Designing a minibinder for a CGNR zinc finger protein

The target is a CGNR zinc finger domain-containing protein from a Candidatus Dormibacteraeota bacterium: MADDKAAPGRLALVQDFVNTAEWDEDRDDLATPEGLAAWLAGQGLPGERPDEDDVRRAVRLREAIRMLCVANNGGVLRDGDLDELNRAAESARLRPRFRSGGASELEPEAGGLEGALGRVVAAIHEAMAQGTWSRLKGCRNEACQYAFYDHTRNHAGAWCSMQSCGNREKARRFRSSRRDATPPET

The starting binder has 67 residues in two helices: NFEALRRRYAVLRFKLRQLRKLKRELEKNNKNGEYDEELEEIEEMIEQVQEEIEEVKEKMAEAAKKQ

The two are predicted to dock like this:
């Protein structure tokens, strides 16, 4: 049952941010100031005290990024979602940083929430330059849209997980994988 | 090692989602209790994965303080 849809490198930050909401599970970790504060603590910013306006701003960016991930999976690309990326980059004051070995990256000058959101957008920018961005997709199920990384060679992955189809075949495979690696008897 | 923890967190979240979806499908098809044993095992696995997620979140918070 190992189905690794985790994004590589810094793109995992973007995936984590989008997936703070699971619409098909009616879960949103960022729905309250307390939830956003917990997320910021996980980004190395303990002690931040976001308010309701901060929540609305963070959620607006997250959902814009989710829709861009859906666009990577054959959905409609909307200029308004790109505008949200540009707005977050501007608020964070992203600046290039040059390092030895020909390396460079964008880093925020802003602290706090603006800086944290800026790091998300910088990771998107890096993934676009590296050619990995188009593989971070939103699930094609409109009630889901969970962000997953498409590891397939032909870029054809469309779903965040193999859907349980409710047949006994999947239940038999589940039982077999728990005992050992022996294939199920269908 | 913060990136490794973030990746592990994502893998655990995907596993949790797969287990929850399987649970719902088996519940829908459990007309005569034919999947009662599988459902009980899935619940135990869900609880275990949730504990692992909380452990990883704690480690990520600790690692973030050192950055």
């Amino acid at each position: 049952m190992a189905d690794d849809k985790a994004a590589p490198g810094r793109l995992a930050l973007v995936q984590d941010f989008v997936n703070t909401a699971e619409w098909d599970e009616d879960r949103d970790d960022l729905a309250t100031p307390e939830g956003l504060a917990a997320w910021l603590a996980g980004q190395g910013l303990p002690g931040e005290r976001p308010d309701e306006d901060d929540v609305r701003r963070a959620v607006r960016l997250r959902e814009a990024i989710r829709m861009l991930c859906v666009a990577n999976n054959g959905g409609v690309l909307r200029d308004g979602d790109l505008d949200e990326l540009n707005r977050a980059a501007e608020s964070a004051r992203l600046r290039p940083r040059f390092r030895s070995g020909g390396a460079s990256e964008l880093e925020p000058e802003a602290g706090g929430l603006e800086g944290a959101l800026g790091r998300v957008v910088a990771a998107i920018h890096e993934a676009m330059a590296q050619g990995t961005w188009s593989r971070l997709k939103g699930c094609r199920n409109e009630a889901c849209q969970y962000a997953f990384y498409d590891h397939t060679r032909n870029h054809a992955g469309a779903w965040c997980s193999m859907q349980s189809c409710g047949n006994r075949e999947k239940a038999r495979r589940f039982r077999s994988s728990r005992r050992d690696a022996t294939p199920p008897e269908t | 090692n913060f990136e490794a923890l973030r990746r592990r967190y994502a893998v655990l979240r995907f596993k949790l989602r797969q287990l929850r979806k399987l649970k719902r499908e088996l519940e829908k098809n459990n007309k005569n209790g034919e999947y009662d044993e599988e459902l009980e095992e899935i619940e135990e696995m869900i609880e275990q994965v949730q504990e692992e997620i909380e452990e990883v979140k704690e480690k990520m918070a600790e690692a973030a303080k050192k950055q």

The site combines acidic target residues (D4, D16, E22, D24, E25) with nonpolar patches around A12 and L13 and around Y146 and F148. The binder's first helix lies across these, while its second reaches target F174, R175 and R178. All structures and binding outcomes here are computed, not measured. Each variant is built from, and compared with, the current lead, initially the starting design.

Q: Binder F14 rests against target K5, Y146 and F148, E38 pairs with target R175, and F2 and A64 graze the region around target G42. Is predicted binding better after F2M, F14L, E38L and A64K together?

A: No, it is far worse, and the variant cannot be placed reliably on the target. Losing the aromatic ring or the salt bridge could be responsible, but the four effects cannot be separated.

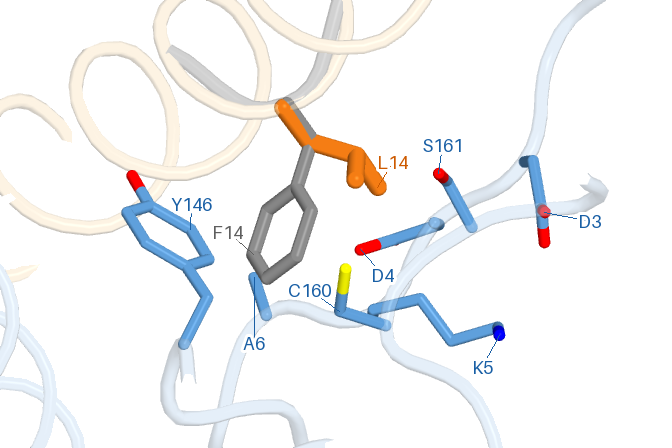
F14L, overlaid on the earlier pose near target K5 and Y146, with the old side chain gray, the new one orange and target residues blue. Each close-up shows one of several predicted models, with close polar atoms joined by dashes; a bond that most other predictions lack is treated as absent in the text.

Q: Binder E58, in the second helix, makes no lasting target contact. Does E58K leave predicted binding unchanged?

A: No, it goes down. K58 also stays clear of the target. Elsewhere, packing against target A6 and R178 is lost, with no obvious link to the substitution.

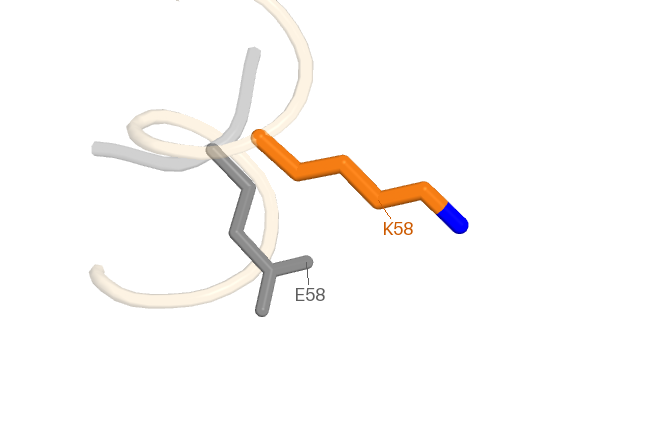
E58K, with no target residue near enough to draw.

Q: Binder I46, in the same helix, is also off the interface. Would you expect the I46M variant to bind less or more avidly than the current lead?

A: About equally, by prediction. Some first-helix contacts shift, but M46 does not engage the target. The starting design stays.

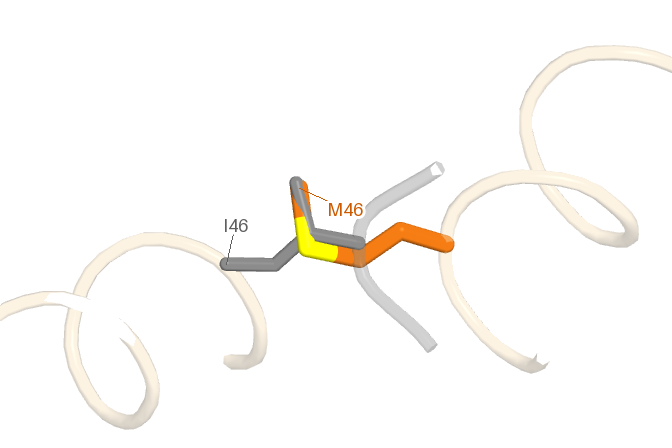
I46M, with no target residue in drawing range.

Q: Binder Y9, in the first helix, only brushes target D16. Is modelled binding better after Y9K?

A: Yes, far better, and this becomes the current lead. K9 lies against D16 and forms a salt bridge, so a flexible, positive side chain probably suits this acidic spot better than a neutral ring. Binder R20 also gains a bridge to target E25, while R13 loses its bridge to target E22.

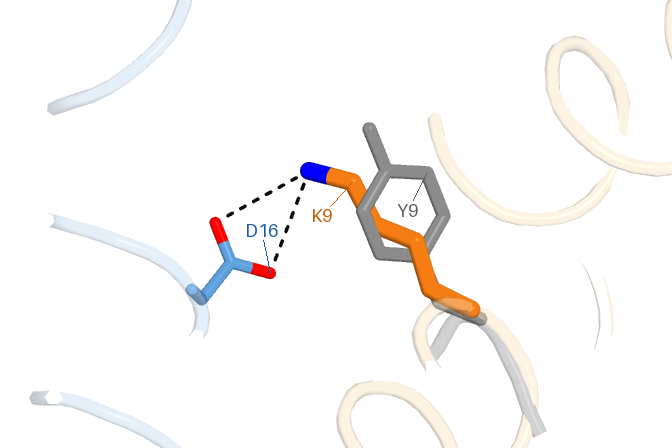
Y9K beside target D16.

Q: Binder E3, early in the first helix, sits against target G9. Does E3K leave computed binding unchanged?

A: No, it falls sharply. K3 loses the contact, and the distant bridge between binder E41 and target R178 disappears too. Repulsion from target R10, next to G9, is one possible cause.

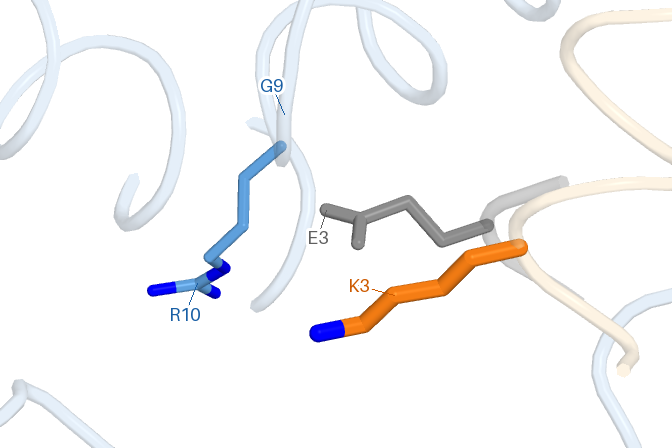
E3K near target G9 and R10.

Q: Binder F14 lies on target K5, Y146 and F148. Is the F14E variant predicted to bind less or more avidly?

A: Much less avidly, with no dependable bound arrangement. This single substitution suggests that the aromatic patch needs a nonpolar partner, since burying a carboxylate means stripping away its water.

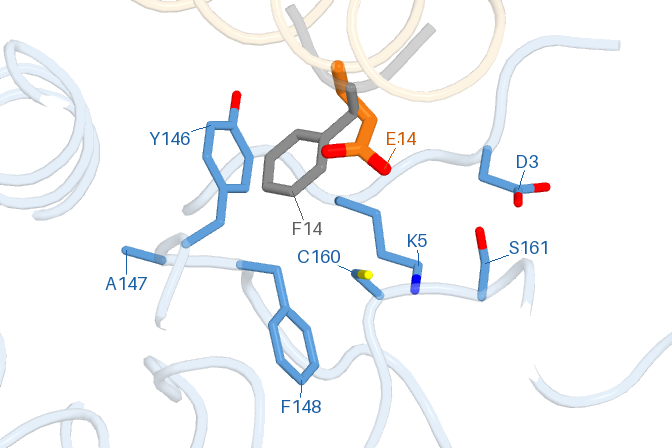
F14E among target K5, Y146 and F148.

Q: Binder E41, in the second helix, touches target F174 and bridges to R178. Is predicted binding better after E41G?

A: Not better; it is about the same, and the current lead stays. G41 gives up these contacts, which implies that they contribute little.

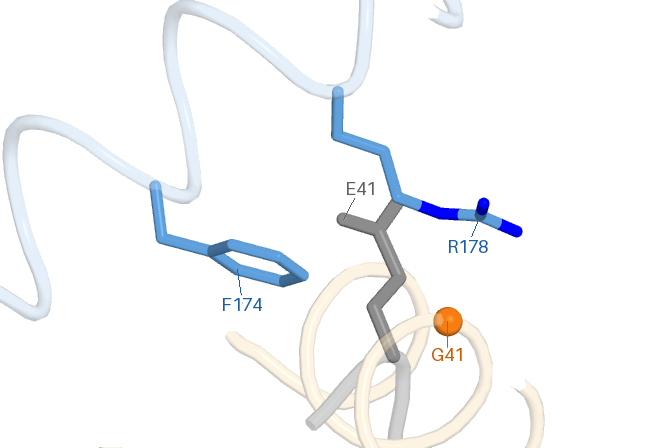
E41G near target F174 and R178.

Q: Binder K21 skims target D24, C160 and S161. In the second helix, Y35 touches target A171 and E40 has no regular partner. Do K21F, Y35S and E40K leave modelled binding unchanged?

A: No, it goes up, and all three are carried forward. F21 settles against target Q163, S35 and K40 are free of the target, and the bridges to target R175 and R178 vanish. The new packing may help, but no single substitution can be credited.

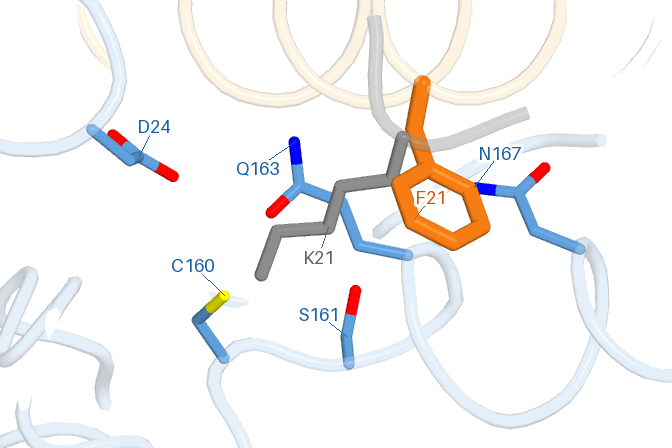
K21F near target D24, C160, S161 and Q163.

Q: Binder A61, late in the second helix, just reaches target A41. Should the A61V variant bind less or more avidly?

A: More avidly, the prediction says, so V61 is kept. The larger side chain presses against A41, probably filling a small nonpolar gap. Binder R7 also regains contact with target A6.

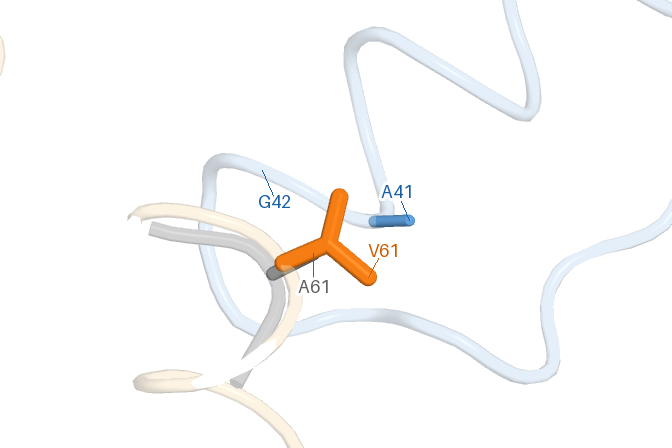
A61V beside target A41 and G42.

Q: Binder F2 grazes target G42 and G44, A10 touches target A6, R13 lies against the similarly charged target R27, and E58 is off the interface. Is computed binding better after F2L, A10I, R13Y and E58K?

A: Better, yes, and all four enter the current lead. I10 spans target A6, A12, Q15 and D16, and Y13 meets R27 without repulsion. L2 only grazes G42, K58 stays clear, and binder R7 gains a hydrogen bond to the backbone of target A7. Broader packing by I10 is a plausible but untested cause. E58K, unfavorable alone earlier, may simply be a passenger.

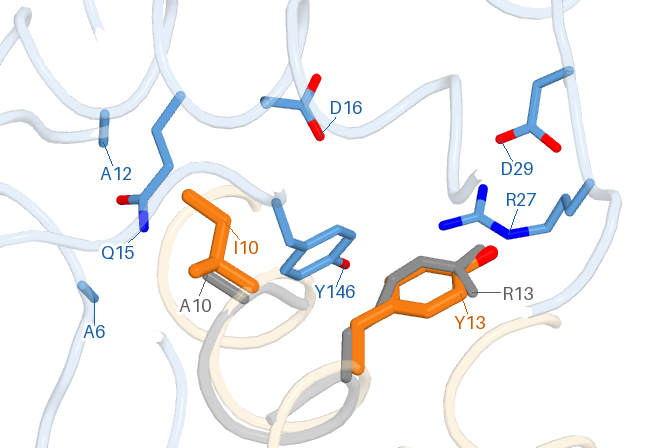
R13Y and A10I with target A6, A12, Q15, D16 and R27.

Q: Binder Y13 leans on target R27, while K28 in the first helix and N32 in the loop lack target partners. Do Y13R, K28R and N32G leave predicted binding unchanged?

A: Yes, roughly, and none is kept. R13 rests on R27 despite their like charges, and the other two stay unengaged. Tyrosine therefore seems inessential here.

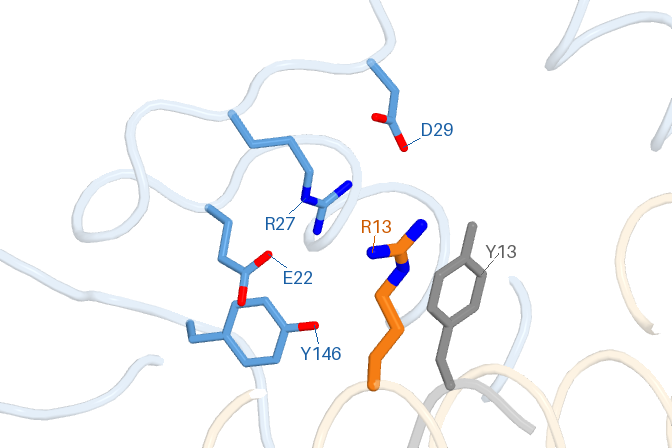
Y13R near target E22, R27 and D29.

Q: Binder R17, midway along the first helix, lies against target E22 and Y146 and forms salt bridges with E22 and D24. Is the R17F variant expected to bind less or more avidly?

A: Far less avidly. F17 finds target C144, Y146 and M162, but that nonpolar packing apparently cannot replace the lost charge pairing.

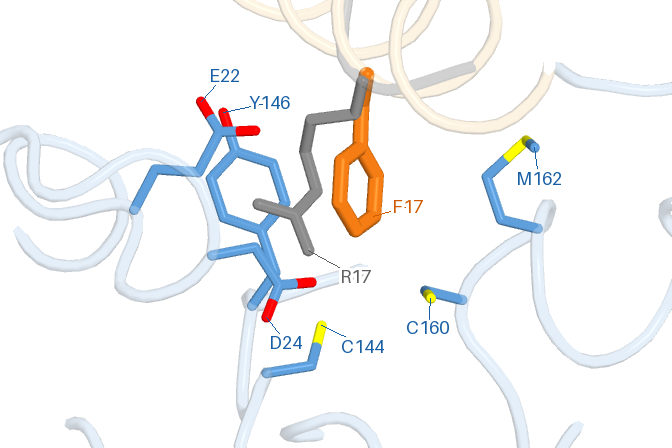
R17F, with the old binder overlaid on the new pose, near target E22, D24, C144, Y146 and M162.

Q: Binder F21 now covers target Q163 and S164. Is modelled binding better after F21Y?

A: No, it is much the same, so F21 stays. Y21 retains the packing and hydrogen bonds to the Q163 backbone, while binder V11 picks up target A2 and D3. The new bond may merely replace one made with water.

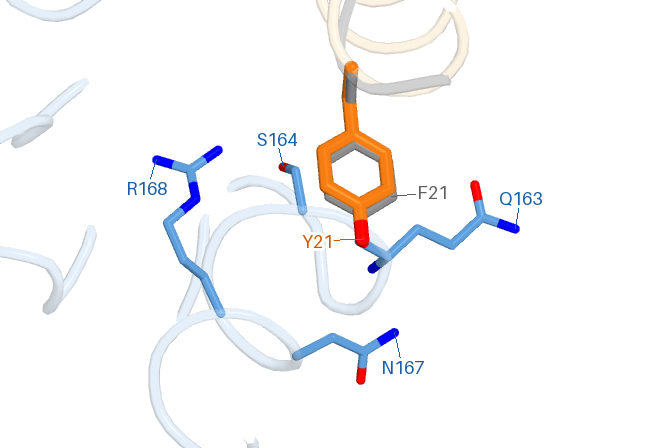
F21Y beside target Q163 and S164.

Q: Binder R6 stretches over target A12, L13 and D16 and hydrogen bonds to Q43. Binder K9 pairs with target D16, and Q18 hydrogen bonds to target Q163. Do R6S, K9R and Q18M leave computed binding unchanged?

A: No, it declines. S6 touches L13 and hydrogen bonds to D16 but no longer reaches A12 or Q43. R9 preserves the bridge, while M18 lets go of Q163. The losses at binder positions 6 and 18 are likely suspects, though neither is tested alone.

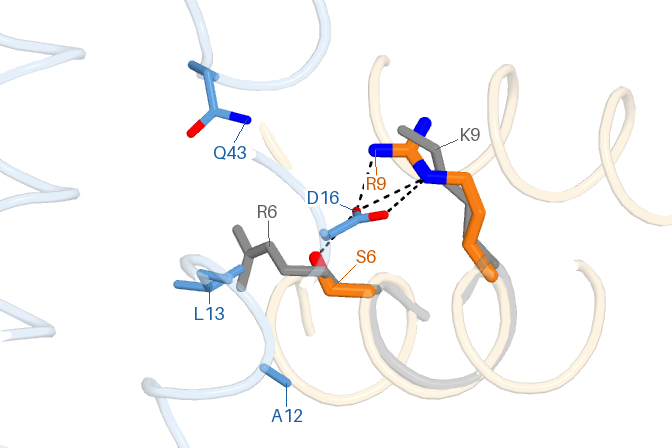
R6S and K9R with target A12, L13, D16 and Q43.

Q: Binder R7 bridges to target D4 and hydrogen bonds to the backbone of target A7. Would the R7H variant bind less or more avidly?

A: About equally in the prediction, and R7 stays. H7 trades both interactions for packing against target A6. Either that compensates or the polar contacts are worth little.

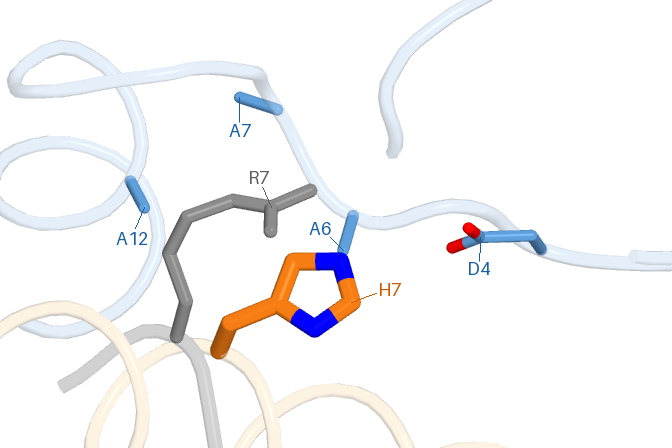
R7H near target D4, A6 and A7.

Q: Binder R24, late in the first helix, pairs with target E25 but sits near target R168. Is predicted binding better after R24W?

A: No, it hardly changes, and R24 stays. W24 has no persistent contact, so losing an attraction and a repulsion together may cancel out.

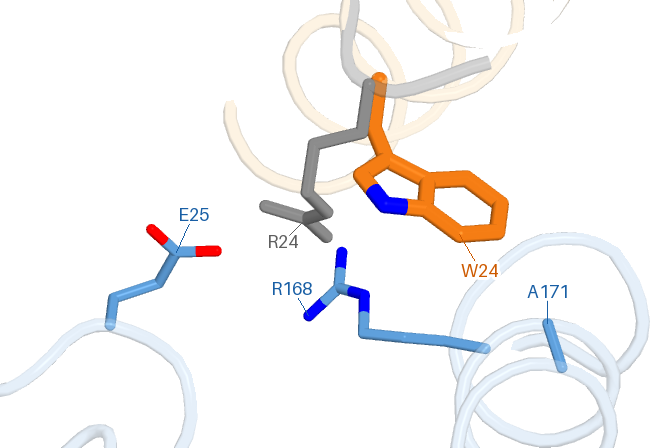
R24W near target E25, R168 and A171.

Q: Binder F21 still lies over target Q163 and S164. Does F21Q leave modelled binding unchanged?

A: Yes, approximately, and the current lead stands. Q21 touches S164 and hydrogen bonds to target R168, suggesting that this polar edge does not require a ring.

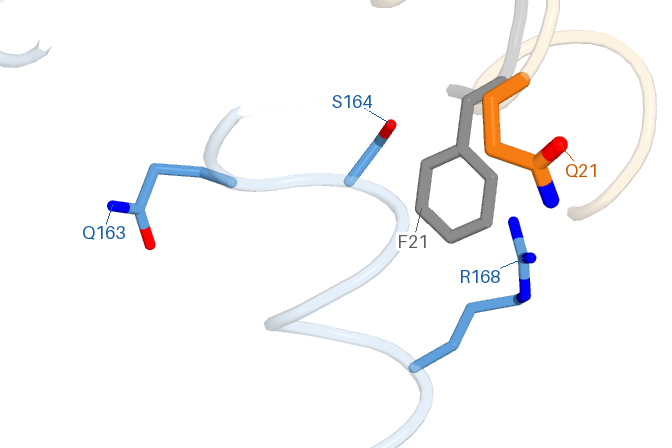
F21Q with target Q163, S164 and R168.

The best design carries F2L, Y9K, A10I, R13Y, K21F, Y35S, E40K, E58K and A61V. It has a confidently modelled interface and is predicted to bind far better than the start.

Its sequence is: NLEALRRRKIVLYFKLRQLRFLKRELEKNNKNGESDEELKEIEEMIEQVQEEIEEVKKKMVEAAKKQ

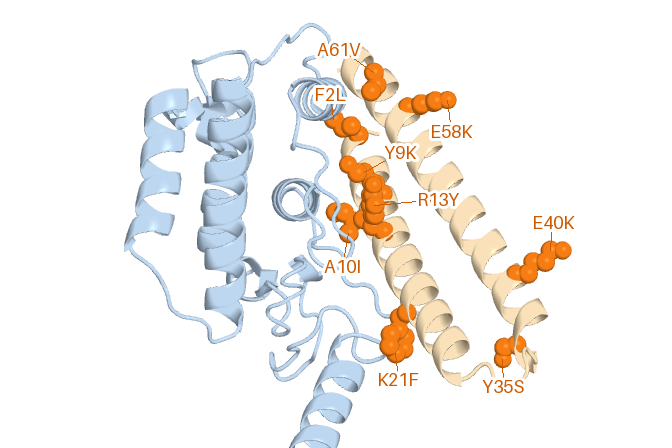
The final complex, with the target pale blue, the binder pale orange and side chains that differ from the start as orange spheres.

The predictions favor a binder whose first helix carries the interface. The clearest preferences are lysine at position 9 for target D16, phenylalanine at 14 for target Y146 and F148, and arginine at 17 for target E22 and D24. They also favor keeping E3 beside target G9 and, on the second helix, valine at 61 against target A41. Support for a bulky nonpolar I10, a long R6 and a hydrogen-bonding Q18 is less direct, coming from combined substitutions.

Binder positions 7, 13, 21, 24, 41 and 46 tolerate the alternatives tried, and contacts with target F174, R175 and R178 appear dispensable. The predictions argue against lysine at binder position 3, an acid at 14, and exchanging the charge at 17 for a nonpolar ring.